The binding site on MbtH protein poses a problem of mixed chemistry. Aromatic and aliphatic side chains lie exposed across its strands and loops, with charged and polar groups among them. A binder has to cover the greasy surfaces while leaving the polar groups either a partner or access to water.

Target sequence: MPTTHQVLVNDEEQYALYPAARGVPDGWTPAGFSGSEDECVAHVDAHWTDTRPRSVRDATAAPRAAAGAGEGA

Starting design, a helical minibinder of 91 residues: SSAELERLLKLMFRPHHKNIRRWEREAKTNPEVLLYYKAAVEYFVKDAISLARQQLSDEREVEEVLSRFFSIFSGRSRELAEFYFKILIKQ

Backbone model:
């Protein structure tokens, strides 16, 4: 299938689909995967498991013991 | 063009849609999720403004495209996106 799309990632570790042939906008970096639109969606679904913005994760991060307790909730 | 940019924004948003809808529901009863939800919408609006300004030189066109794009959201997510848009577009 033709490679028409790529996956981008920003500083918040948020992911986006983008045309493969278009210049990458400021604030985004290639994530290293390209394919069809549906293939890119599947890639993001498989790899973007913690979808919270990175700065929020970091601001609320606690010692691992506390983080483990939070994950149980 | 503004139509092309609107399609580009919809494409970029596609992986976020289910997360935003899930958080909108969960945030009704979970204040921790409400924090993640509001932050995610805020960052998305910030990125949408940045992209639109990189693609269009006319600020009026930027505002028109983003208004149309945010109208695809519904409920609380649309209210949040429009709220952040009004604040962030001034920067």
């Amino acid at each position: 299938m033709p490679t028409t799309h790529q996956v981008l990632v920003n500083d918040e570790e948020q992911y986006a689909l983008y045309p493969a042939a278009r210049g990458v906008p400021d604030g985004w970096t290639p994530a290293g995967f390209s394919g069809s639109e549906d293939e890119c969606v599947a890639h993001v679904d498989a790899h973007w498991t913690d979808t919270r913005p990175r700065s929020v994760r970091d601001a609320t991060a606690a010692p691992r013991a506390a983080a483990g307790a939070g994950e149980g909730a | 063009s503004s139509a092309e940019l609107e399609r580009l924004l919809k494409l970029m948003f596609r992986p976020h849609h289910k997360n935003i809808r899930r958080w909108e529901r969960e945030a009704k009863t979970n204040p921790e999720v409400l924090l993640y939800y509001k932050a995610a919408v805020e960052y998305f609006v910030k990125d949408a403004i940045s992209l639109a300004r990189q693609q269009l030189s006319d600020e009026r066109e930027v505002e028109e495209v983003l208004s149309r794009f945010f109208s695809i959201f519904s409920g609380r997510s649309r209210e949040l996106a429009e709220f952040y848009f009004k604040i962030l577009i001034k920067q």

Every structure and binding outcome here is computed rather than measured. Each round makes substitutions in the template, meaning the best design so far, and is judged against it. Substituted residues always belong to the binder, which begins with its first two helices against the target.

## Round 1

Does the variant with Lys18 to Asn and Ala40 to Gly bind more tightly than the template?

Prediction: No, binding is essentially unchanged, and the template stays.

In helix 1, Asn18 gives up the lysine's salt bridge to target Asp45. In helix 2, Gly40 only grazes target Gln14 and Pro53, whereas alanine rested against the proline. Neither original contact appears essential.

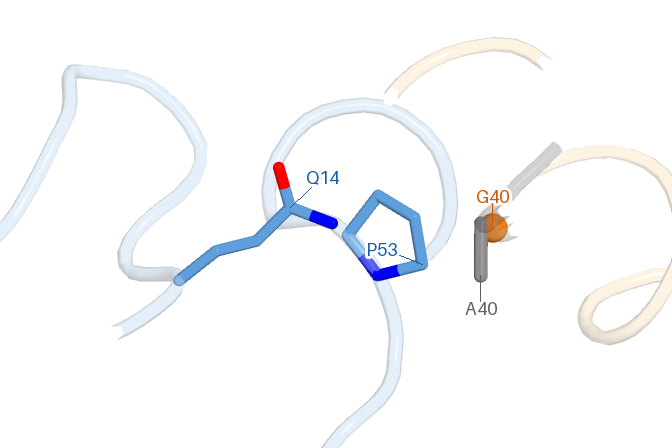
Ala40 to Gly beside target Gln14 and Pro53, with the old side chain gray, the new residue orange and the target's residues blue. Throughout, dashed lines are the polar contacts of just the one model drawn; some don't hold up in repeat predictions, and the text doesn't count them.

## Round 2

Does binding get better or worse with Leu11 to His and Asp47 to Phe?

Prediction: Worse, most likely, so neither is kept.

Leu11, in helix 1, nestles among target His5, Leu17, Tyr18, Pro19 and Glu37. The more polar histidine hydrogen-bonds to His5 but otherwise reaches only Leu17. In helix 2, Phe47 stays against target Trp28 and loses the aspartate's hydrogen bond to target Asn10. Poorer nonpolar coverage at position 11 is a plausible cause, though either substitution could contribute.

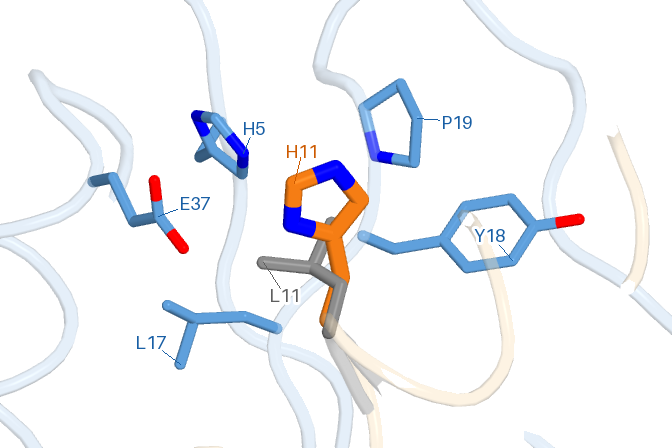
Leu11 to His, with target His5, Leu17, Tyr18, Pro19 and Glu37.

## Round 3

Where does the variant with Glu42 to Phe and Ser67 to Arg land relative to the template?

Prediction: Above it, and it becomes the new template.

Neither position, in helices 2 and 3 respectively, has a lasting contact with the target before or after. Binder Met12 gains a backbone hydrogen bond with target Leu17, but that also appears in the first two rounds without benefit. The contacts do not explain this gain.

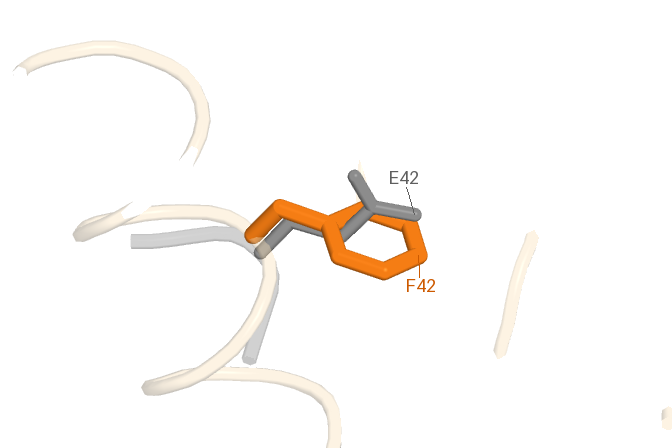
Glu42 to Phe, with no target residue near enough to draw.

## Round 4

Do Leu11 to Ile and Gln55 to Met reduce affinity for the target?

Prediction: No, affinity seems steady, and the template is unchanged.

Isoleucine only brushes target His5 and Leu17, yet it keeps position 11 aliphatic, which may be enough. In helix 2, Met55 replaces a hydrogen bond to target Arg22 with packing against the same residue.

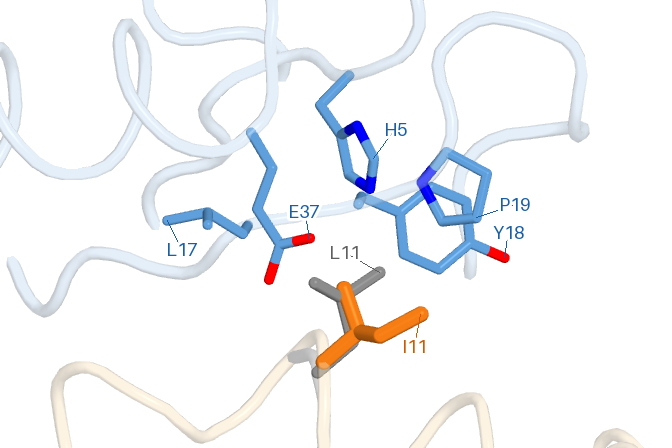
Leu11 to Ile, with target His5, Leu17, Tyr18, Pro19 and Glu37.

## Round 5

Does Leu35 to Tyr make the binder hold the target more tightly?

Prediction: No, binding is about the same, so leucine stays.

Both side chains lean from helix 2 onto target Val56. The added ring and hydroxyl find no new partner.

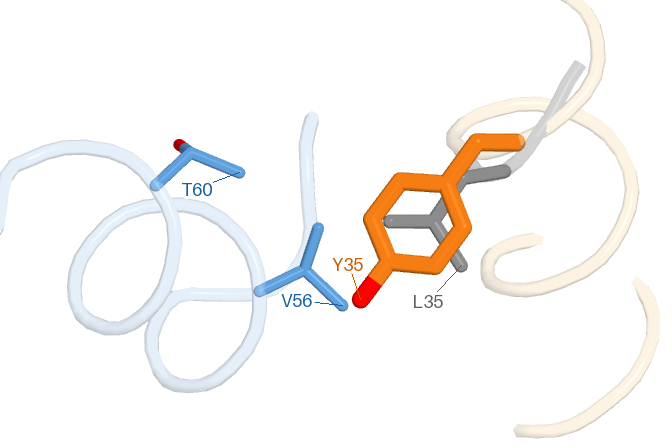
Leu35 to Tyr near target Val56 and Thr60.

## Round 6

Is binding better or worse with Met12 to Tyr?

Prediction: Far worse, most likely, and methionine is retained.

Met12, in helix 1, lies against target Ala16, Tyr18 and Trp28, and its backbone hydrogen-bonds to that of target Leu17. Tyrosine loses both Tyr18 and the backbone bond, and binder Pro15 parts from target Trp48. This substitution acts alone, suggesting that a rigid ring cannot settle where flexible methionine fits and so disturbs the helix's seating.

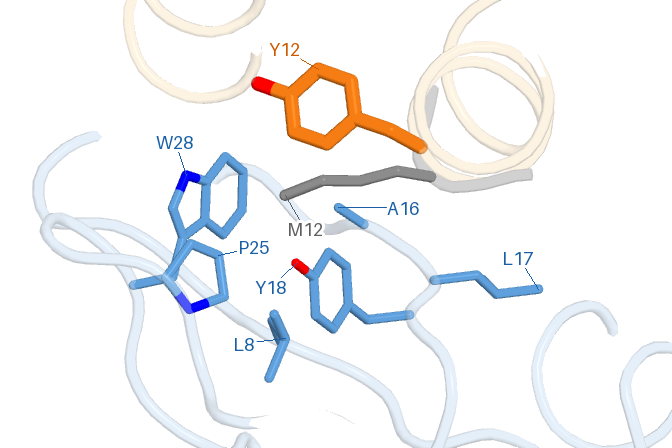
Met12 to Tyr among target residues including Ala16, Leu17, Tyr18 and Trp28.

## Round 7

Where do Leu8 to Tyr and Asp47 to Thr place the design relative to the template?

Prediction: Far below it, and both are dropped.

Leu8, in helix 1, covers target Tyr18, Pro19 and Arg22. Tyrosine adds a hydrogen bond to that arginine but leaves Tyr18. Thr47 keeps target Trp28 and loses the bond to target Asn10. The lost Tyr18 contact echoes round 6, although the two substitutions cannot be separated here.

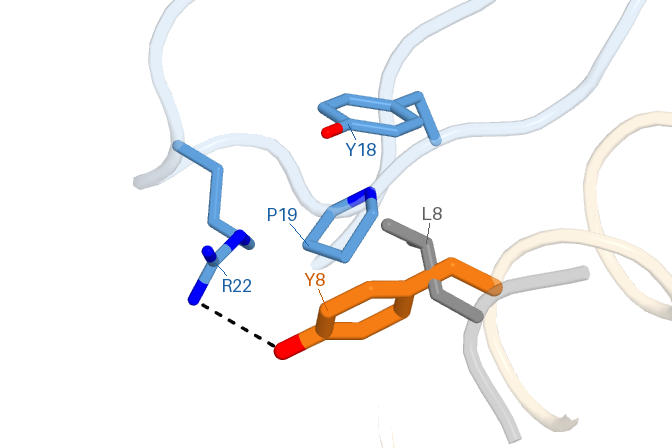
Leu8 to Tyr beside target Tyr18, Pro19 and Arg22.

## Round 8

Do Met12 to Tyr and Leu51 to Lys lower affinity?

Prediction: Yes, affinity seems to fall sharply, and the template stands.

The variant cannot be placed reliably on the target, so its contacts are unknown. In the template, Leu51 of helix 2 rests on target Pro25, a nonpolar ring that may suit lysine poorly. However, Tyr12 alone already produces a large predicted loss.

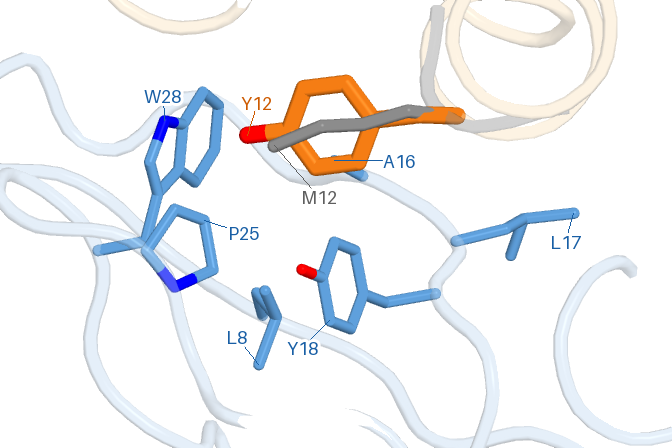
Met12 to Tyr, overlaid on the template's pose, near target Ala16, Leu17, Tyr18 and Trp28.

## Round 9

Does the variant with Leu11 to Trp and Tyr36 to Val bind more tightly?

Prediction: No, binding is weaker, and neither is carried forward.

Trp11 hydrogen-bonds to target Glu37 and keeps target Leu17, but abandons His5, Tyr18 and Pro19. Nearby, binder Arg14 loses its salt bridge to Glu37 and binder Met12 its backbone bond, as if the indole crowds them. In helix 2, the shorter Val36 still touches target Arg52 but no longer hydrogen-bonds to it or reaches target Val56. Both sites may contribute.

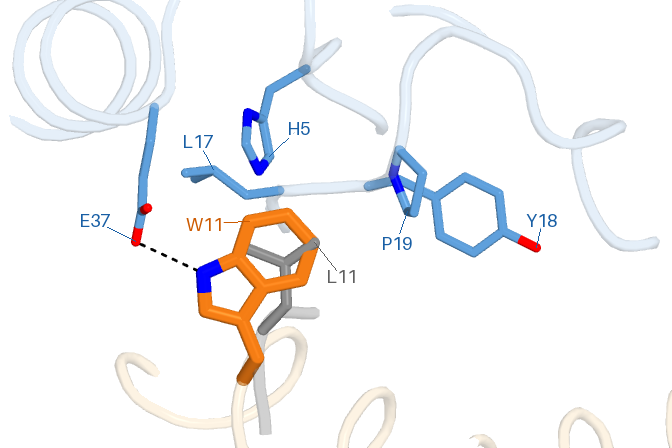
Leu11 to Trp, with target His5, Leu17, Tyr18, Pro19 and Glu37.

## Round 10

Does binding improve or worsen with Trp23 to Tyr?

Prediction: It most likely improves greatly, and Tyr23 joins the template.

Tryptophan at this helix 1 position hydrogen-bonds to target Thr51 and lies against target Arg52. Tyrosine also bonds to Thr51, now packs against it, and adds a hydrogen bond to the Arg52 backbone. Its hydroxyl can both donate and accept, which probably suits this polar loop. The gain comes even though binder Tyr36 and Tyr43 lose hydrogen bonds.

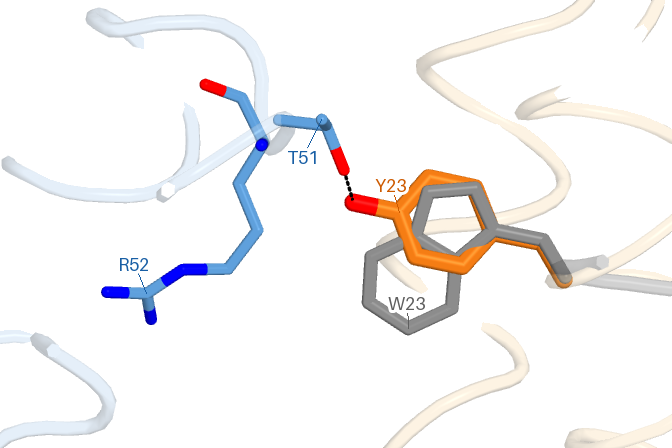
Trp23 to Tyr beside target Thr51 and Arg52.

## Round 11

How does the variant with Asp47 to Glu and Gln54 to Ile rank against the template?

Prediction: On par, so the template remains.

The longer Glu47 moves the hydrogen bond from target Asn10 to target Trp28. Farther along helix 2, Ile54 only skims target Pro25 and Asp26, and it cannot reproduce glutamine's bond to the Asp26 backbone. These polar links seem replaceable, unless the effects cancel.

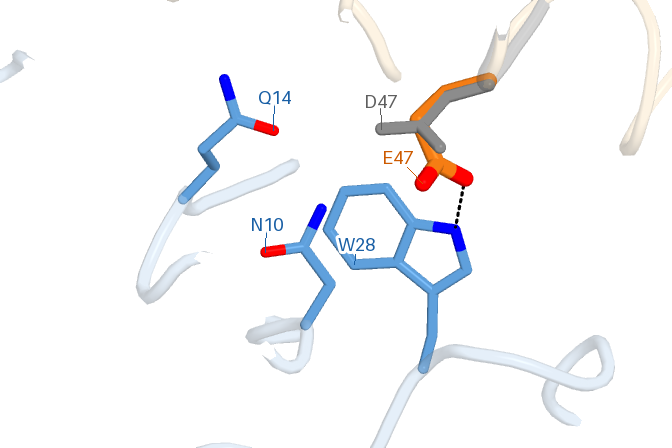
Asp47 to Glu near target Asn10, Gln14 and Trp28.

## Round 12

Do Leu11 to Tyr and Ala39 to Glu reduce affinity?

Prediction: Yes, affinity seems to drop steeply, and both are discarded.

Tyr11 hydrogen-bonds to target His5 and keeps most of leucine's neighbors, but loses target Pro19. In helix 2, Ala39 sits against target Pro53, whereas Glu39 meets target Val56. Bulk at position 11 or a charge beside nonpolar residues could each be responsible.

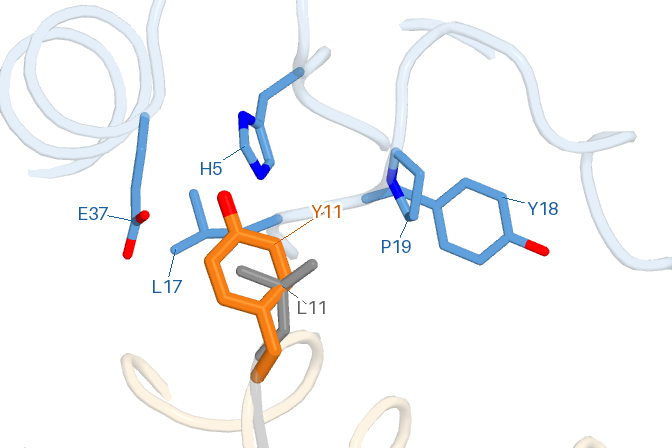
Leu11 to Tyr, with target His5, Leu17, Tyr18, Pro19 and Glu37.

## Round 13

Do His16 to Tyr and Tyr23 to Met tighten binding?

Prediction: No, binding is essentially unchanged, and neither is adopted.

His16, in helix 1, touches target Gln14 and Trp48 and bonds to the target's Tyr15 backbone. Tyr16 instead hydrogen-bonds to target Asn10 and Gln14 and reaches target Trp28. Met23 loses tyrosine's bonds to the loop, while binder Tyr36 and Tyr43 regain theirs. Gains may be offsetting losses, so neither substitution is shown to be neutral alone.

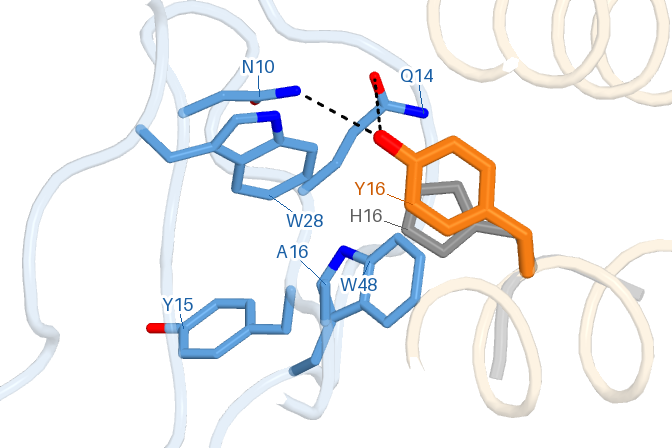
His16 to Tyr among target residues including Asn10, Gln14, Tyr15, Trp28 and Trp48.

## Round 14

Does binding get better or worse with Arg22 to His and Ala40 to Ser?

Prediction: Most likely neither, and the template stays.

The binder's Arg22, in helix 1, hydrogen-bonds to target Thr51, while histidine finds no stable partner. Ser40, like alanine, hardly reaches target Pro53, and it also grazes Thr51. The arginine's bond may be dispensable because binder Tyr23 engages the same threonine.

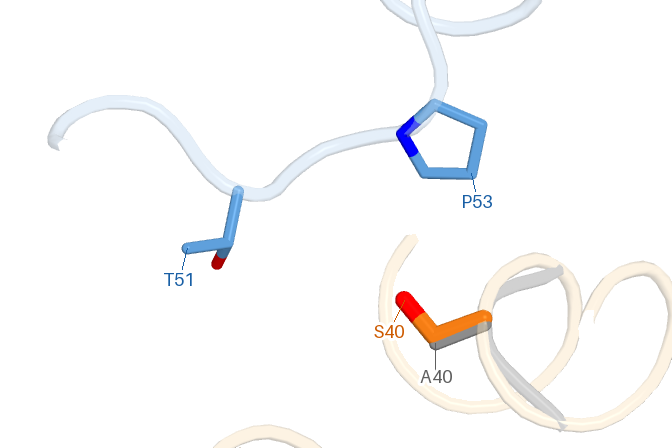
Ala40 to Ser near target Thr51 and Pro53.

## Round 15

Where does the variant with Leu11 to Val and Leu35 to Ile land?

Prediction: Level with the template, which keeps both leucines.

Val11 makes only glancing contact with target His5, Leu17 and Glu37, and Ile35 preserves the packing against target Val56. As in round 4, a compact aliphatic residue seems tolerated at position 11. Lost contact alone therefore seems unlikely to explain the results with rings there, and shape or polarity may matter more.

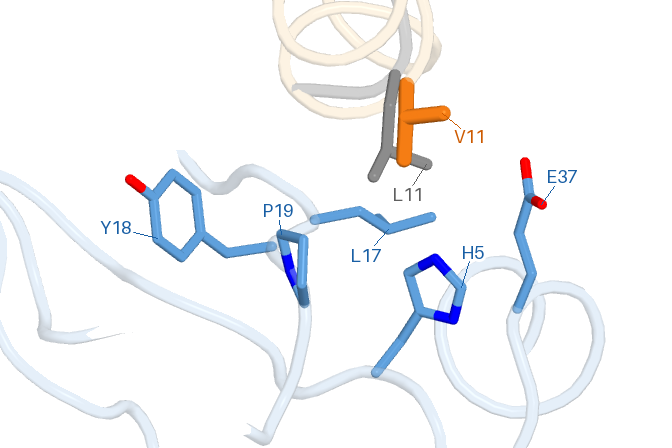
Leu11 to Val, with target His5, Leu17, Tyr18, Pro19 and Glu37.

## Round 16

Do Ala40 to Phe and Glu61 to Lys cost any affinity?

Prediction: No, affinity seems to hold, and the template is unchanged.

Phe40 reaches target Trp48 and Thr51, but binder His16 loses its hold on target Gln14 and Tyr15, perhaps an even trade. Position 61, in helix 3, has no persistent target contact with either charge.

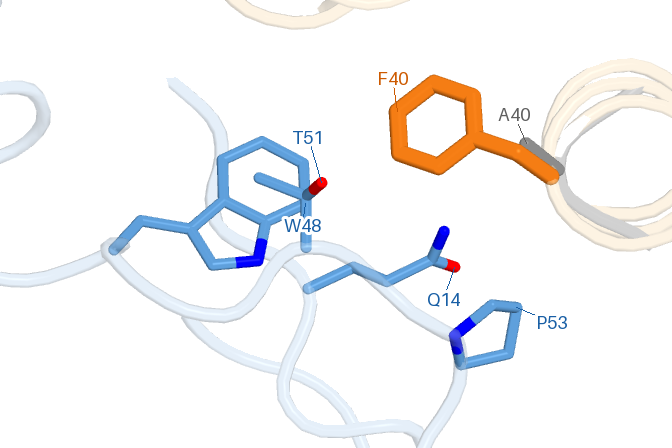
Ala40 to Phe, with target Gln14, Trp48, Thr51 and Pro53.

## Round 17

Does the variant with Met12 to Tyr and Asp47 to His bind more tightly?

Prediction: No, binding is much weaker, and neither is kept.

His47 reproduces aspartate's contacts with target Asn10 and Trp28. Tyr12 again loses target Tyr18 and the backbone bond to target Leu17, and binder Pro15 again leaves target Trp48. Given round 6, tyrosine is the likely cause.

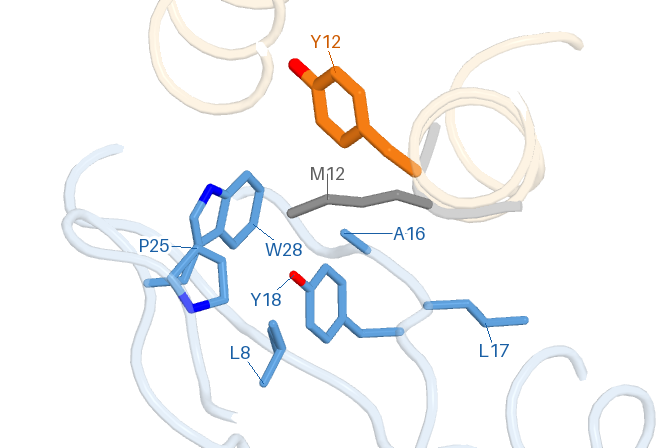
Met12 to Tyr near target Ala16, Leu17, Tyr18 and Trp28.

## Round 18

Is binding better or worse with Asp47 to Leu and Ala81 to Ile?

Prediction: Better, most likely, and both enter the template.

Leu47 gives up the hydrogen bond to target Asn10 and sets a nonpolar side chain against target Trp28, which may avoid the cost of partly burying a charge. Position 81, in helix 4, has no regular target contact before or after, but could influence the binder's fold. Neither is tested alone, so the credit cannot be assigned.

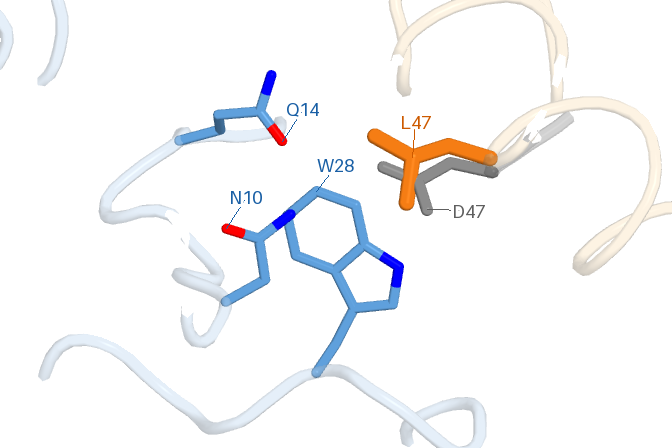
Asp47 to Leu near target Asn10, Gln14 and Trp28.

## What the predictions favor

The best design overall carries Trp23 to Tyr, Glu42 to Phe, Asp47 to Leu, Ser67 to Arg and Ala81 to Ile. It is predicted to bind far better than the start, with a confidently modelled interface.

Final sequence: SSAELERLLKLMFRPHHKNIRRYEREAKTNPEVLLYYKAAVFYFVKLAISLARQQLSDEREVEEVLRRFFSIFSGRSRELIEFYFKILIKQ

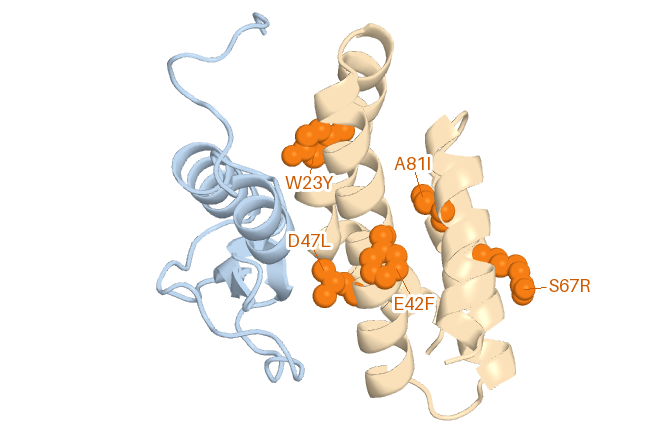
The final complex, with the target pale blue, the binder pale orange and the side chains that differ from the start as orange spheres.

In the models, binder Leu8, Leu11, Met12 and Pro15 form the nonpolar center of the interface, covering the target strand from Ala16 to Pro19. The predictions favor flexible methionine at position 12 and a compact aliphatic residue at 11. At 23 they favor tyrosine over tryptophan, probably for its hydrogen bonds to target Thr51 and Arg52.

Along the binder's second helix, the favored design sets Leu47 against target Trp28 and Leu51 against target Pro25, while Tyr36, Tyr43, Gln54 and Gln55 supply hydrogen bonds. Leu47 is supported only together with Ile81, and Phe42 only together with Arg67. Binder positions 18, 22, 35, 40, 54 and 55 appear tolerant of the substitutions tried.

Above all, the predictions argue against tyrosine at binder position 12. With less certainty, since these come paired with other substitutions, they also disfavor rings at 11 and tyrosine at 8, even when the ring brings a new hydrogen bond.